Scientist: What surface does this 78-residue minibinder cover on its target, the SsrA-binding protein from Sutterella?

The target sequence is MALIQNKRARHDYAIEEKYEAGIVLRGWEVKSVRASRAQINLAHIYVREGELFLCNAHMTPADQVCTHETLETNRTRKLLMHKKEIAKLIGKVERAGYTLVPLDLHFTRGRVKLSLALARGKREFEKRADESKKEWKREQERLMKKDARGRHVL

The starting binder is MFEVSAFYVDDRGEEQILYMREAADRDELRAYLAEAAEFLSEDFGAVDARVVDSGGDHKTWRYTAASGRALYIRWIRL

Modelled complex:
């Protein structure tokens, strides 16, 4: 069963509260998600008229889709969530400085679901520290490899 | 092999999928049809199932949601 993750979400945001929503898809889009032919790395959640929408989620058609059907691969898609819960999320986004971020698309008993989160942007020095630690580790590994052989590996 | 789906038809005439699952045999087909019906009943208040299309390789039911919207469950042989 396919799992389409937003790998950038945890890098860019501090995730605080997680929620789950249904998502309204066309038949070819469901098949695309099942085939892991979807990306949500650049997707965002938009609030309009008391409803939530997933924007800029890209889906690549699977085989056997009609060739001249108008395929909007990154169309805006409506999220399904109880009205009371949507109102709470909207309030927090508008008044408490949160943003809504998509986390993943997955299947639950035949239904496509979007995991989403209330999140805050990470502080710049937290990101910089993490990147510096990765750079240090890679440099350590490169130096150890070079010392062991006395030349670059071919 | 069968495909079970639940959907509604939007204002532009396009099917909008709420449930879709593949069944390997008739036992799974029965289970997934029941699962889809339970989902429509619980999440949308669907009632009044009526067969609207049927053949050897397919069948479609129409339900009425609490909102009044038509909802469908369909299976087809793949």
């Amino acid at each position: 069963m396919a799992l389409i993750q937003n790998k950038r979400a945890r890098h860019d945001y501090a995730i605080e509260e997680k929620y789950e929503a249904g998502i309204v898809l066309r038949g070819w889009e469901v098949k695309s998600v099942r085939a892991s032919r979807a990306q949500i790395n650049l997707a965002h959640i938009y609030v309009r008229e008391g409803e939530l929408f997933l924007c800029n989620a890209h889906m690549t058609p699977a085989d056997q889709v009609c060739t001249h059907e108008t395929l909007e691969t990154n169309r805006t898609r409506k999220l399904l969530m109880h009205k009371k819960e949507i109102a709470k999320l909207i309030g927090k986004v508008e008044r408490a400085g949160y943003t809504l971020v998509p986390l993943d698309l997955h299947f639950t008993r035949g239904r496509v679901k979007l995991s989403l989160a209330l999140a805050r942007g990470k502080r710049e020095f937290e990101k910089r520290a993490d990147e510096s630690k990765k750079e240090w580790k890679r440099e350590q590994e490169r130096l150890m490899k070079k010392d062991a052989r006395g030349r670059h590996v071919l | 092999m069968f495909e079970v789906s639940a959907f509604y038809v939007d204002d532009r005439g396009e099917e909008q999928i709420l449930y879709m699952r593949e069944a390997a045999d008739r036992d799974e087909l029965r289970a997934y049809l029941a699962e889809a019906a339970e989902f429509l009943s619980e999440d949308f208040g669907a009632v009044d199932a009526r067969v609207v299309d049927s053949g050897g390789d397919h069948k479609t039911w129409r339900y009425t949601a609490a909102s009044g919207r038509a909802l469908y469950i369909r299976w087809i042989r793949l």

Colleague: It covers an exposed strand and nearby helix and loop residues, with several arginines around them. The binder's second strand makes backbone hydrogen bonds from I17 to target L25 and from M20 to target G110, while its first helix meets target R109 and R111. All structures and outcomes here are computed, and none is measured.

Scientist: What does Q to K at binder position 16 do?

Colleague: It is predicted to be harmless, with no gain, so the starting design remains the running best. This second-strand residue keeps target V24 and reaches R26, but its positive charge sits near target R75, which may cancel the benefit.

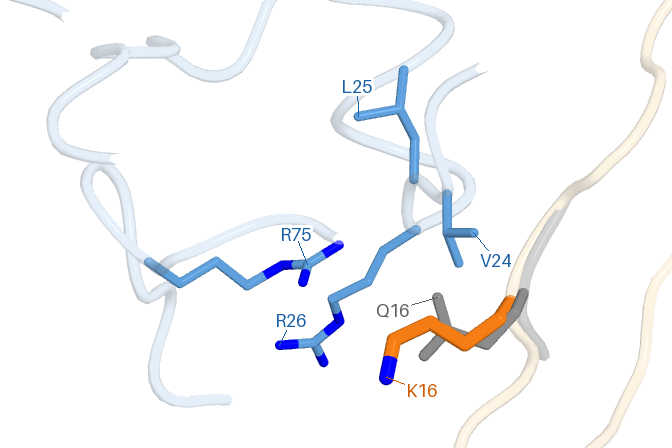
Q to K at position 16, with the old side chain gray, the new one orange, and target V24, L25, R26 and R75 blue. Dashes in these pictures mark polar contacts in a single prediction; the description keeps to bonds found in a majority of the models.

Scientist: And Y to L at position 8, in the first strand?

Colleague: The prediction is harmful, so the edit is dropped. Tyrosine rests against target V24, whereas leucine only grazes target L154, probably lacking the ring's reach.

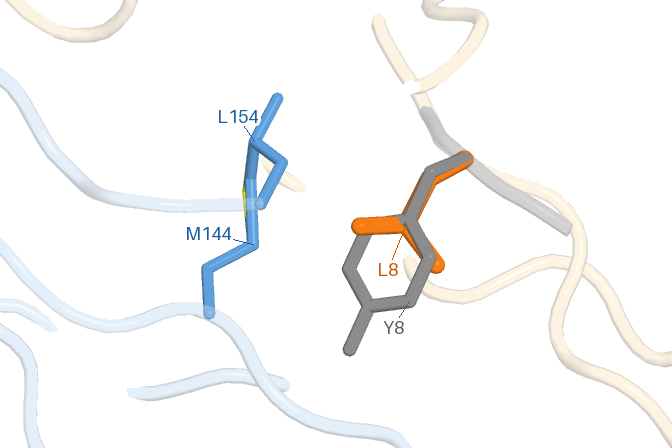
Y to L at position 8 near target M144 and L154, with the old binder overlaid on the new pose.

Scientist: What about Q to M at position 16?

Colleague: This is predicted to be helpful and becomes the running best. Methionine lies against target V24 and R26, while binder E3 gains a salt bridge to target K31 and binder I17 settles against target L25. Lysine brings the same contacts, so methionine's advantage is plausibly that it puts no charge beside target R75.

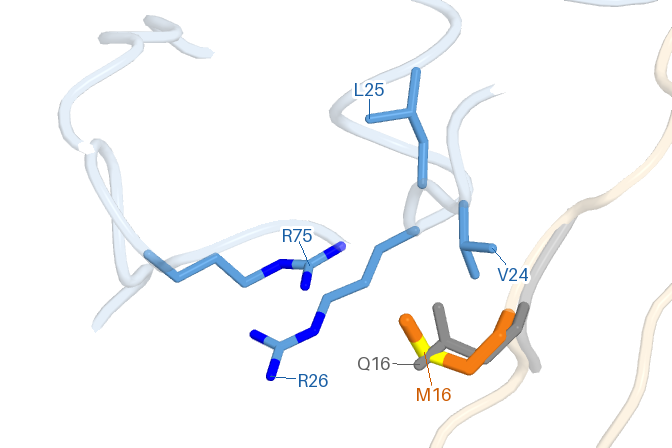
Q to M at position 16, with target V24, L25, R26 and R75.

Scientist: Farther along that strand, R to K at position 21?

Colleague: It comes out as harmful in the prediction and is not kept. Both side chains are positive and touch target G110, so the contacts leave this unexplained.

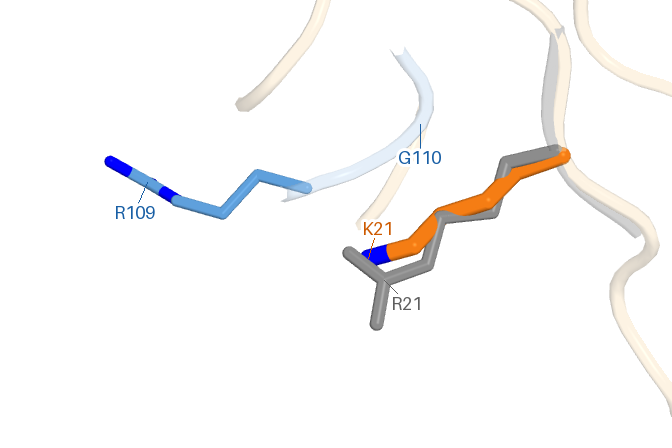
R to K at position 21, with target R109 and G110.

Scientist: Suppose a variant combines M to E at position 20, E to F at 35 and F to I at 44.

Colleague: That is predicted to be very harmful, and no reliable complex emerges. In the running best, M20 touches target V30, E35 pairs with target R109, and F44 brushes target L80. Losing a nonpolar contact and a salt bridge could both matter, but no edit is isolated.

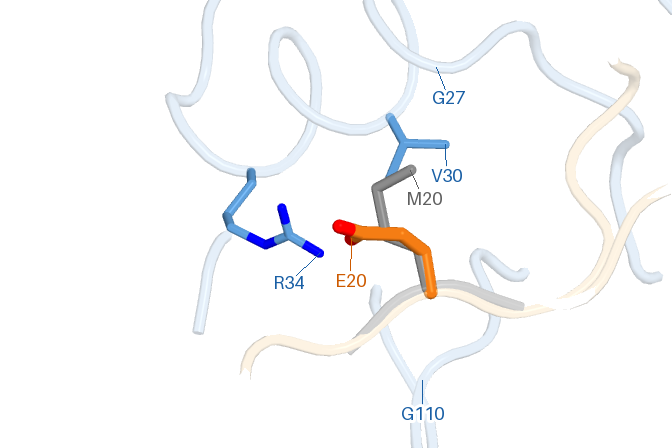
M to E at position 20, overlaid on the earlier pose, with target G27, V30, R34 and G110.

Scientist: How about D to E at position 11, E to D at 15 and R to K at 21?

Colleague: Strongly harmful, by prediction, though every charge is preserved. Position 11 still has no stable contact, 15 still skims target L25 and R26 but loses G27, and 21 keeps target G110. The lysine is unfavorable alone, but these small shifts do not explain the larger drop.

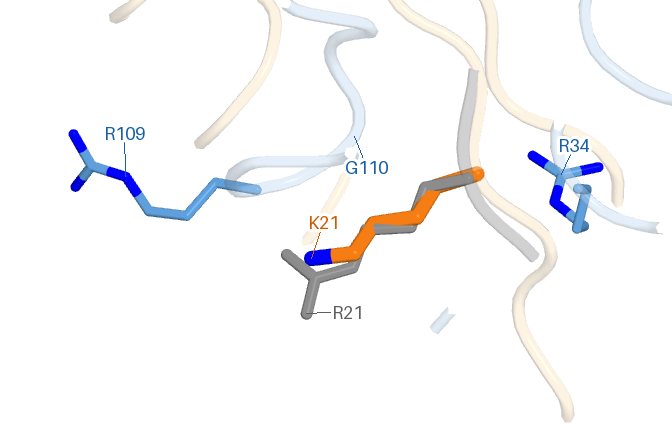
R to K at position 21, with target R34, R109 and G110.

Scientist: And R to N at position 12, in a loop?

Colleague: The edit is predicted to be harmless. It removes a positive charge near target R26, yet asparagine finds no lasting contact. The running best still carries only M16 as an edit.

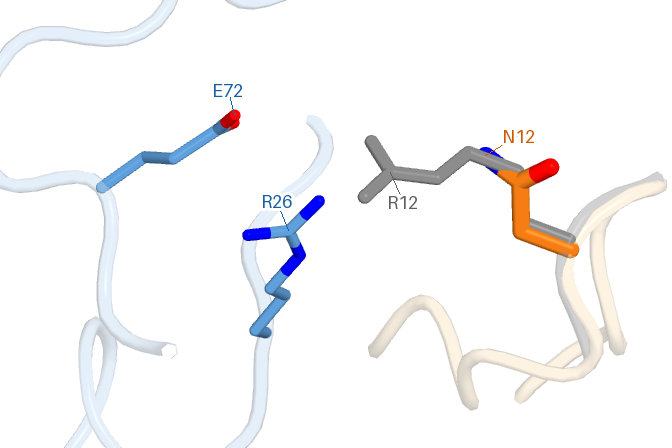
R to N at position 12, with target R26 and E72.

Scientist: What follows from E to Y at position 15, M to R at 20 and F to Y at 39?

Colleague: A very harmful result is predicted, with no dependable placement of the binder. Beforehand, E15 skims target L25 through G27, M20 meets target V30, and F39 meets target R111. Arginine at 20 might be repelled by target R34, though the three effects cannot be separated.

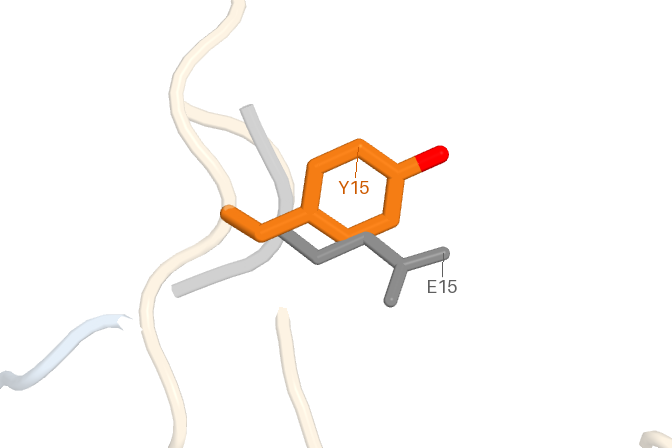
E to Y at position 15, overlaid on the earlier pose, with no target residue close enough to draw.

Scientist: Take I to M at position 17, R to E at 21 and F to Y at 39.

Colleague: Together they are predicted to be helpful, and all enter the running best. M17 touches less than isoleucine but keeps target V30 and the backbone bond to L25. E21 adds target F107 and a hydrogen bond to the G110 backbone, Y39 stays on target R111, and binder M20 gains target K31. An acid plausibly suits this basic neighborhood, but the credit belongs to the set.

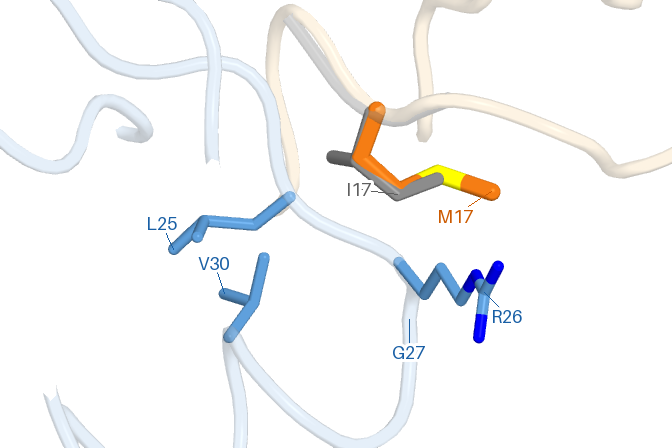
I to M at position 17, with target L25, R26, G27 and V30.

Scientist: What does E to D at position 14 do?

Colleague: The predicted effect is neutral, so it is not adopted. A glancing contact with target R26 becomes a salt bridge, perhaps worth little because both charges must give up some water to pair.

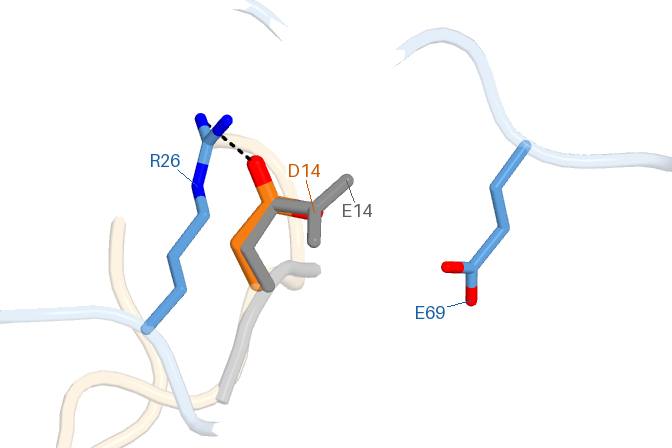
E to D at position 14, with target R26 and E69.

Scientist: And Y to L at position 8 on this running best?

Colleague: Again it is predicted to be harmful. The contact with target V24 disappears without replacement, and binder R12 loses a salt bridge to target E72. The ring seems to help seat this side of the binder.

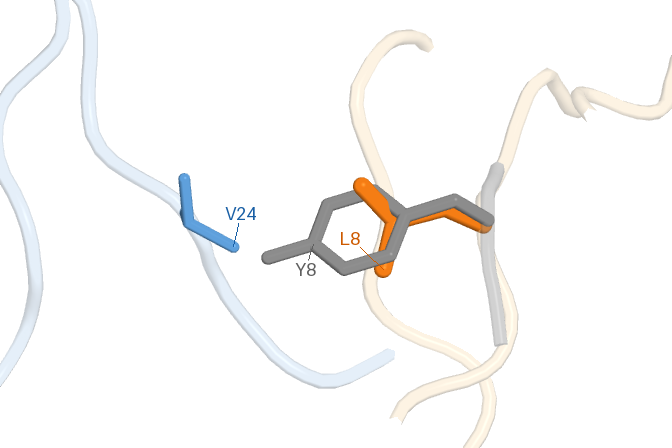
Y to L at position 8, with target V24.

Scientist: What about Y to H at position 8, E to K at 14 and Y to N at 19?

Colleague: The prediction is severely harmful, leaving the binding arrangement uncertain. The variant removes tyrosines that lean on target V24 and G110 and puts a positive charge where E14 approaches target R26. Any of these could contribute.

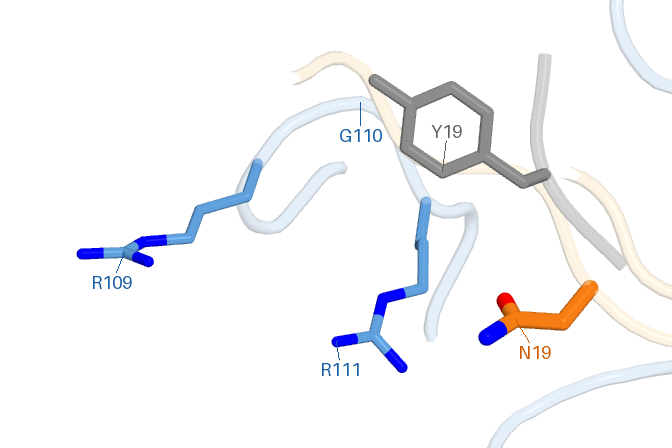
Y to N at position 19, with target R109, G110 and R111.

Scientist: In the first strand, E to F at position 3?

Colleague: This single edit is predicted to be very harmful, and no credible complex remains. Glutamate forms a salt bridge with target K31, which phenylalanine cannot do, suggesting that the pair helps orient the binder.

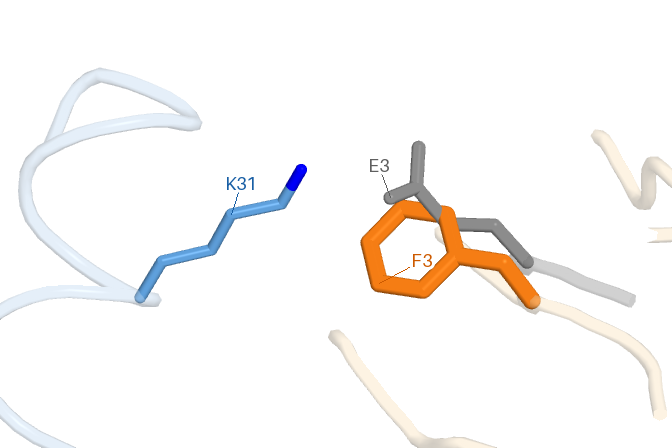
E to F at position 3, with target K31.

Scientist: How do E to P at position 22 and Y to F at 39 fare?

Colleague: They are harmless in the prediction, and the running best stands. Proline brushes target R34 where glutamate has no stable partner, either ring at 39 meets target R111, and binder R12 loses its bridge to target E72. That bridge and the tyrosine hydroxyl both look dispensable here.

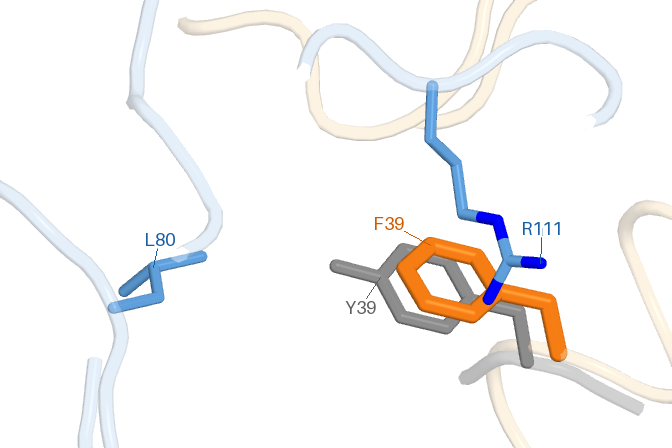
Y to F at position 39, with target L80 and R111.

Scientist: And M to D at position 20 with E to D at 22?

Colleague: The pair is predicted to be highly harmful. D20 keeps the backbone bonds and target V30, even adding a salt bridge to R34, but loses target G27 and K31. Position 22 stays unengaged. A charge pair apparently cannot replace methionine's nonpolar coverage, although D22 may contribute.

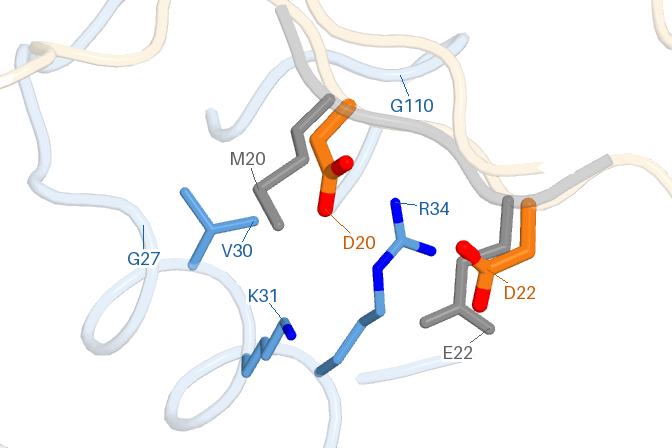
M to D at position 20 and E to D at 22, with target G27, V30, K31, R34 and G110.

Scientist: What of E to Q at position 3 with E to A at 15?

Colleague: Harmful is the predicted outcome. The salt bridge to target K31 fades to a light touch, while position 15 skims target L25 and R26 as before. That points toward the lost charge at 3, without isolating it.

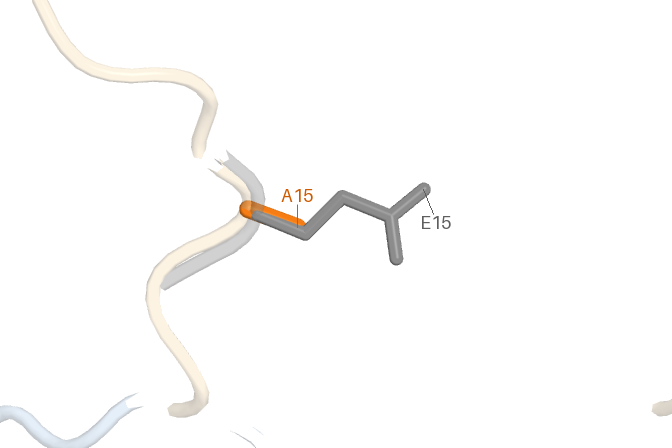
E to A at position 15, with no target residue close enough to draw.

Scientist: In the second strand, L to K at position 18?

Colleague: It is predicted to be very harmful. Either residue only grazes target L80, G110 and R111, and binder R12 loses its bridge to target E72. The contacts explain little, though a positive charge may sit poorly near target L80 and R111.

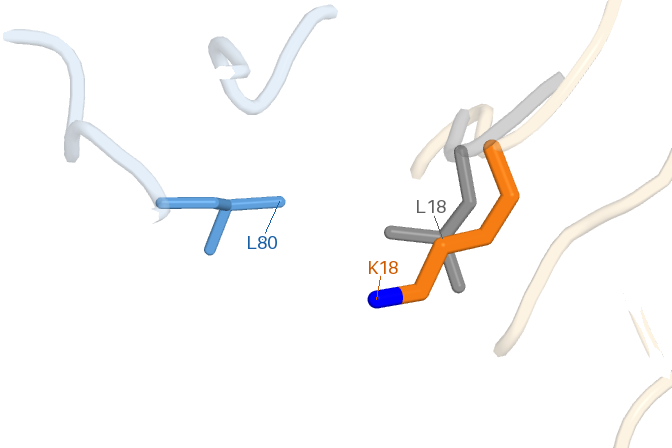
L to K at position 18, with target L80.

Scientist: Consider E to W at position 14 with E to D at 21.

Colleague: Predicted to be helpful, this variant becomes the running best. Tryptophan lies against target R26, as aromatic rings often do with arginine. D21 retains glutamate's contacts and adds a salt bridge to target R34, which loses its bond to the binder's M20 backbone. Binder Y32 gains target R109, and binder R12 no longer sits near target R26. Either edit could supply the gain.

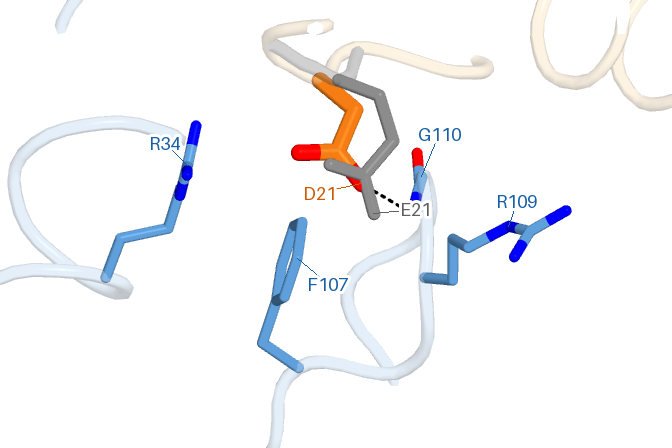
E to D at position 21 near target R34, F107, R109 and G110, with the old binder overlaid on the new pose.

Scientist: And W to E at position 14 with M to I at 17?

Colleague: The combination is predicted to be harmful. Glutamate gives up the contact with target R26 and lies near the negative target E69. Isoleucine touches more of target L25 through G27, but binder M20 loses target K31 and binder Y32 loses target R109. Those losses may outweigh the gains, with neither edit isolated.

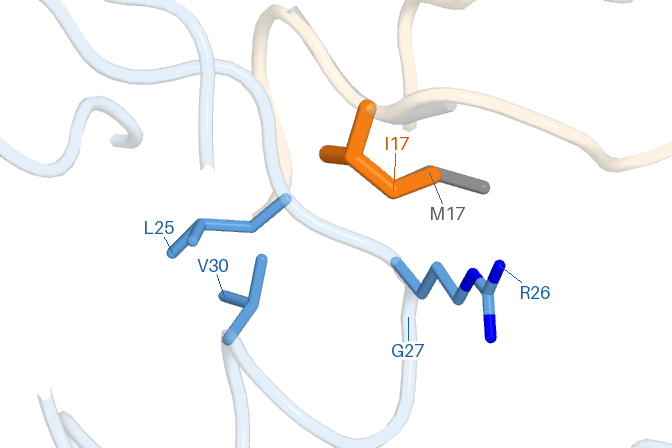
M to I at position 17, with target L25, R26, G27 and V30.

Scientist: Which design is best overall?

Colleague: The one carrying W14, M16, M17, D21 and Y39 is predicted to be far better than the start, with a confidently modelled interface.

Its sequence is MFEVSAFYVDDRGWEMMLYMDEAADRDELRAYLAEAAEYLSEDFGAVDARVVDSGGDHKTWRYTAASGRALYIRWIRL

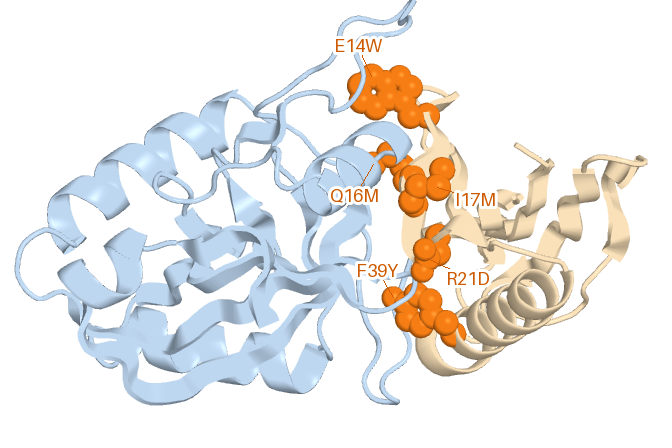
The final complex, with the target pale blue, the binder pale orange and side chains that differ from the start as orange spheres.

Scientist: So what does this target want from a binder?

Colleague: The predictions favor a strand anchored by backbone bonds from positions 17 and 20 to target L25 and G110, with methionines at 16, 17 and 20 covering the target's V24 to K31 patch. Around it, they favor acids at 3 and 21 for target K31 and R34, and leucine retained at 18. They also favor aromatic rings: tyrosine at 8 for target V24, tryptophan at 14 for target R26, and tyrosine or phenylalanine at 39 for target R111. The choices at 14, 17, 21 and 39 rest on combined edits.

They disfavor losing the acid at 3, leucine at 8, and lysine at 18 or 21. Charged residues at 20 also fare poorly, though always alongside other edits. Despite this basic surface, an extra salt bridge does not by itself ensure better predicted binding.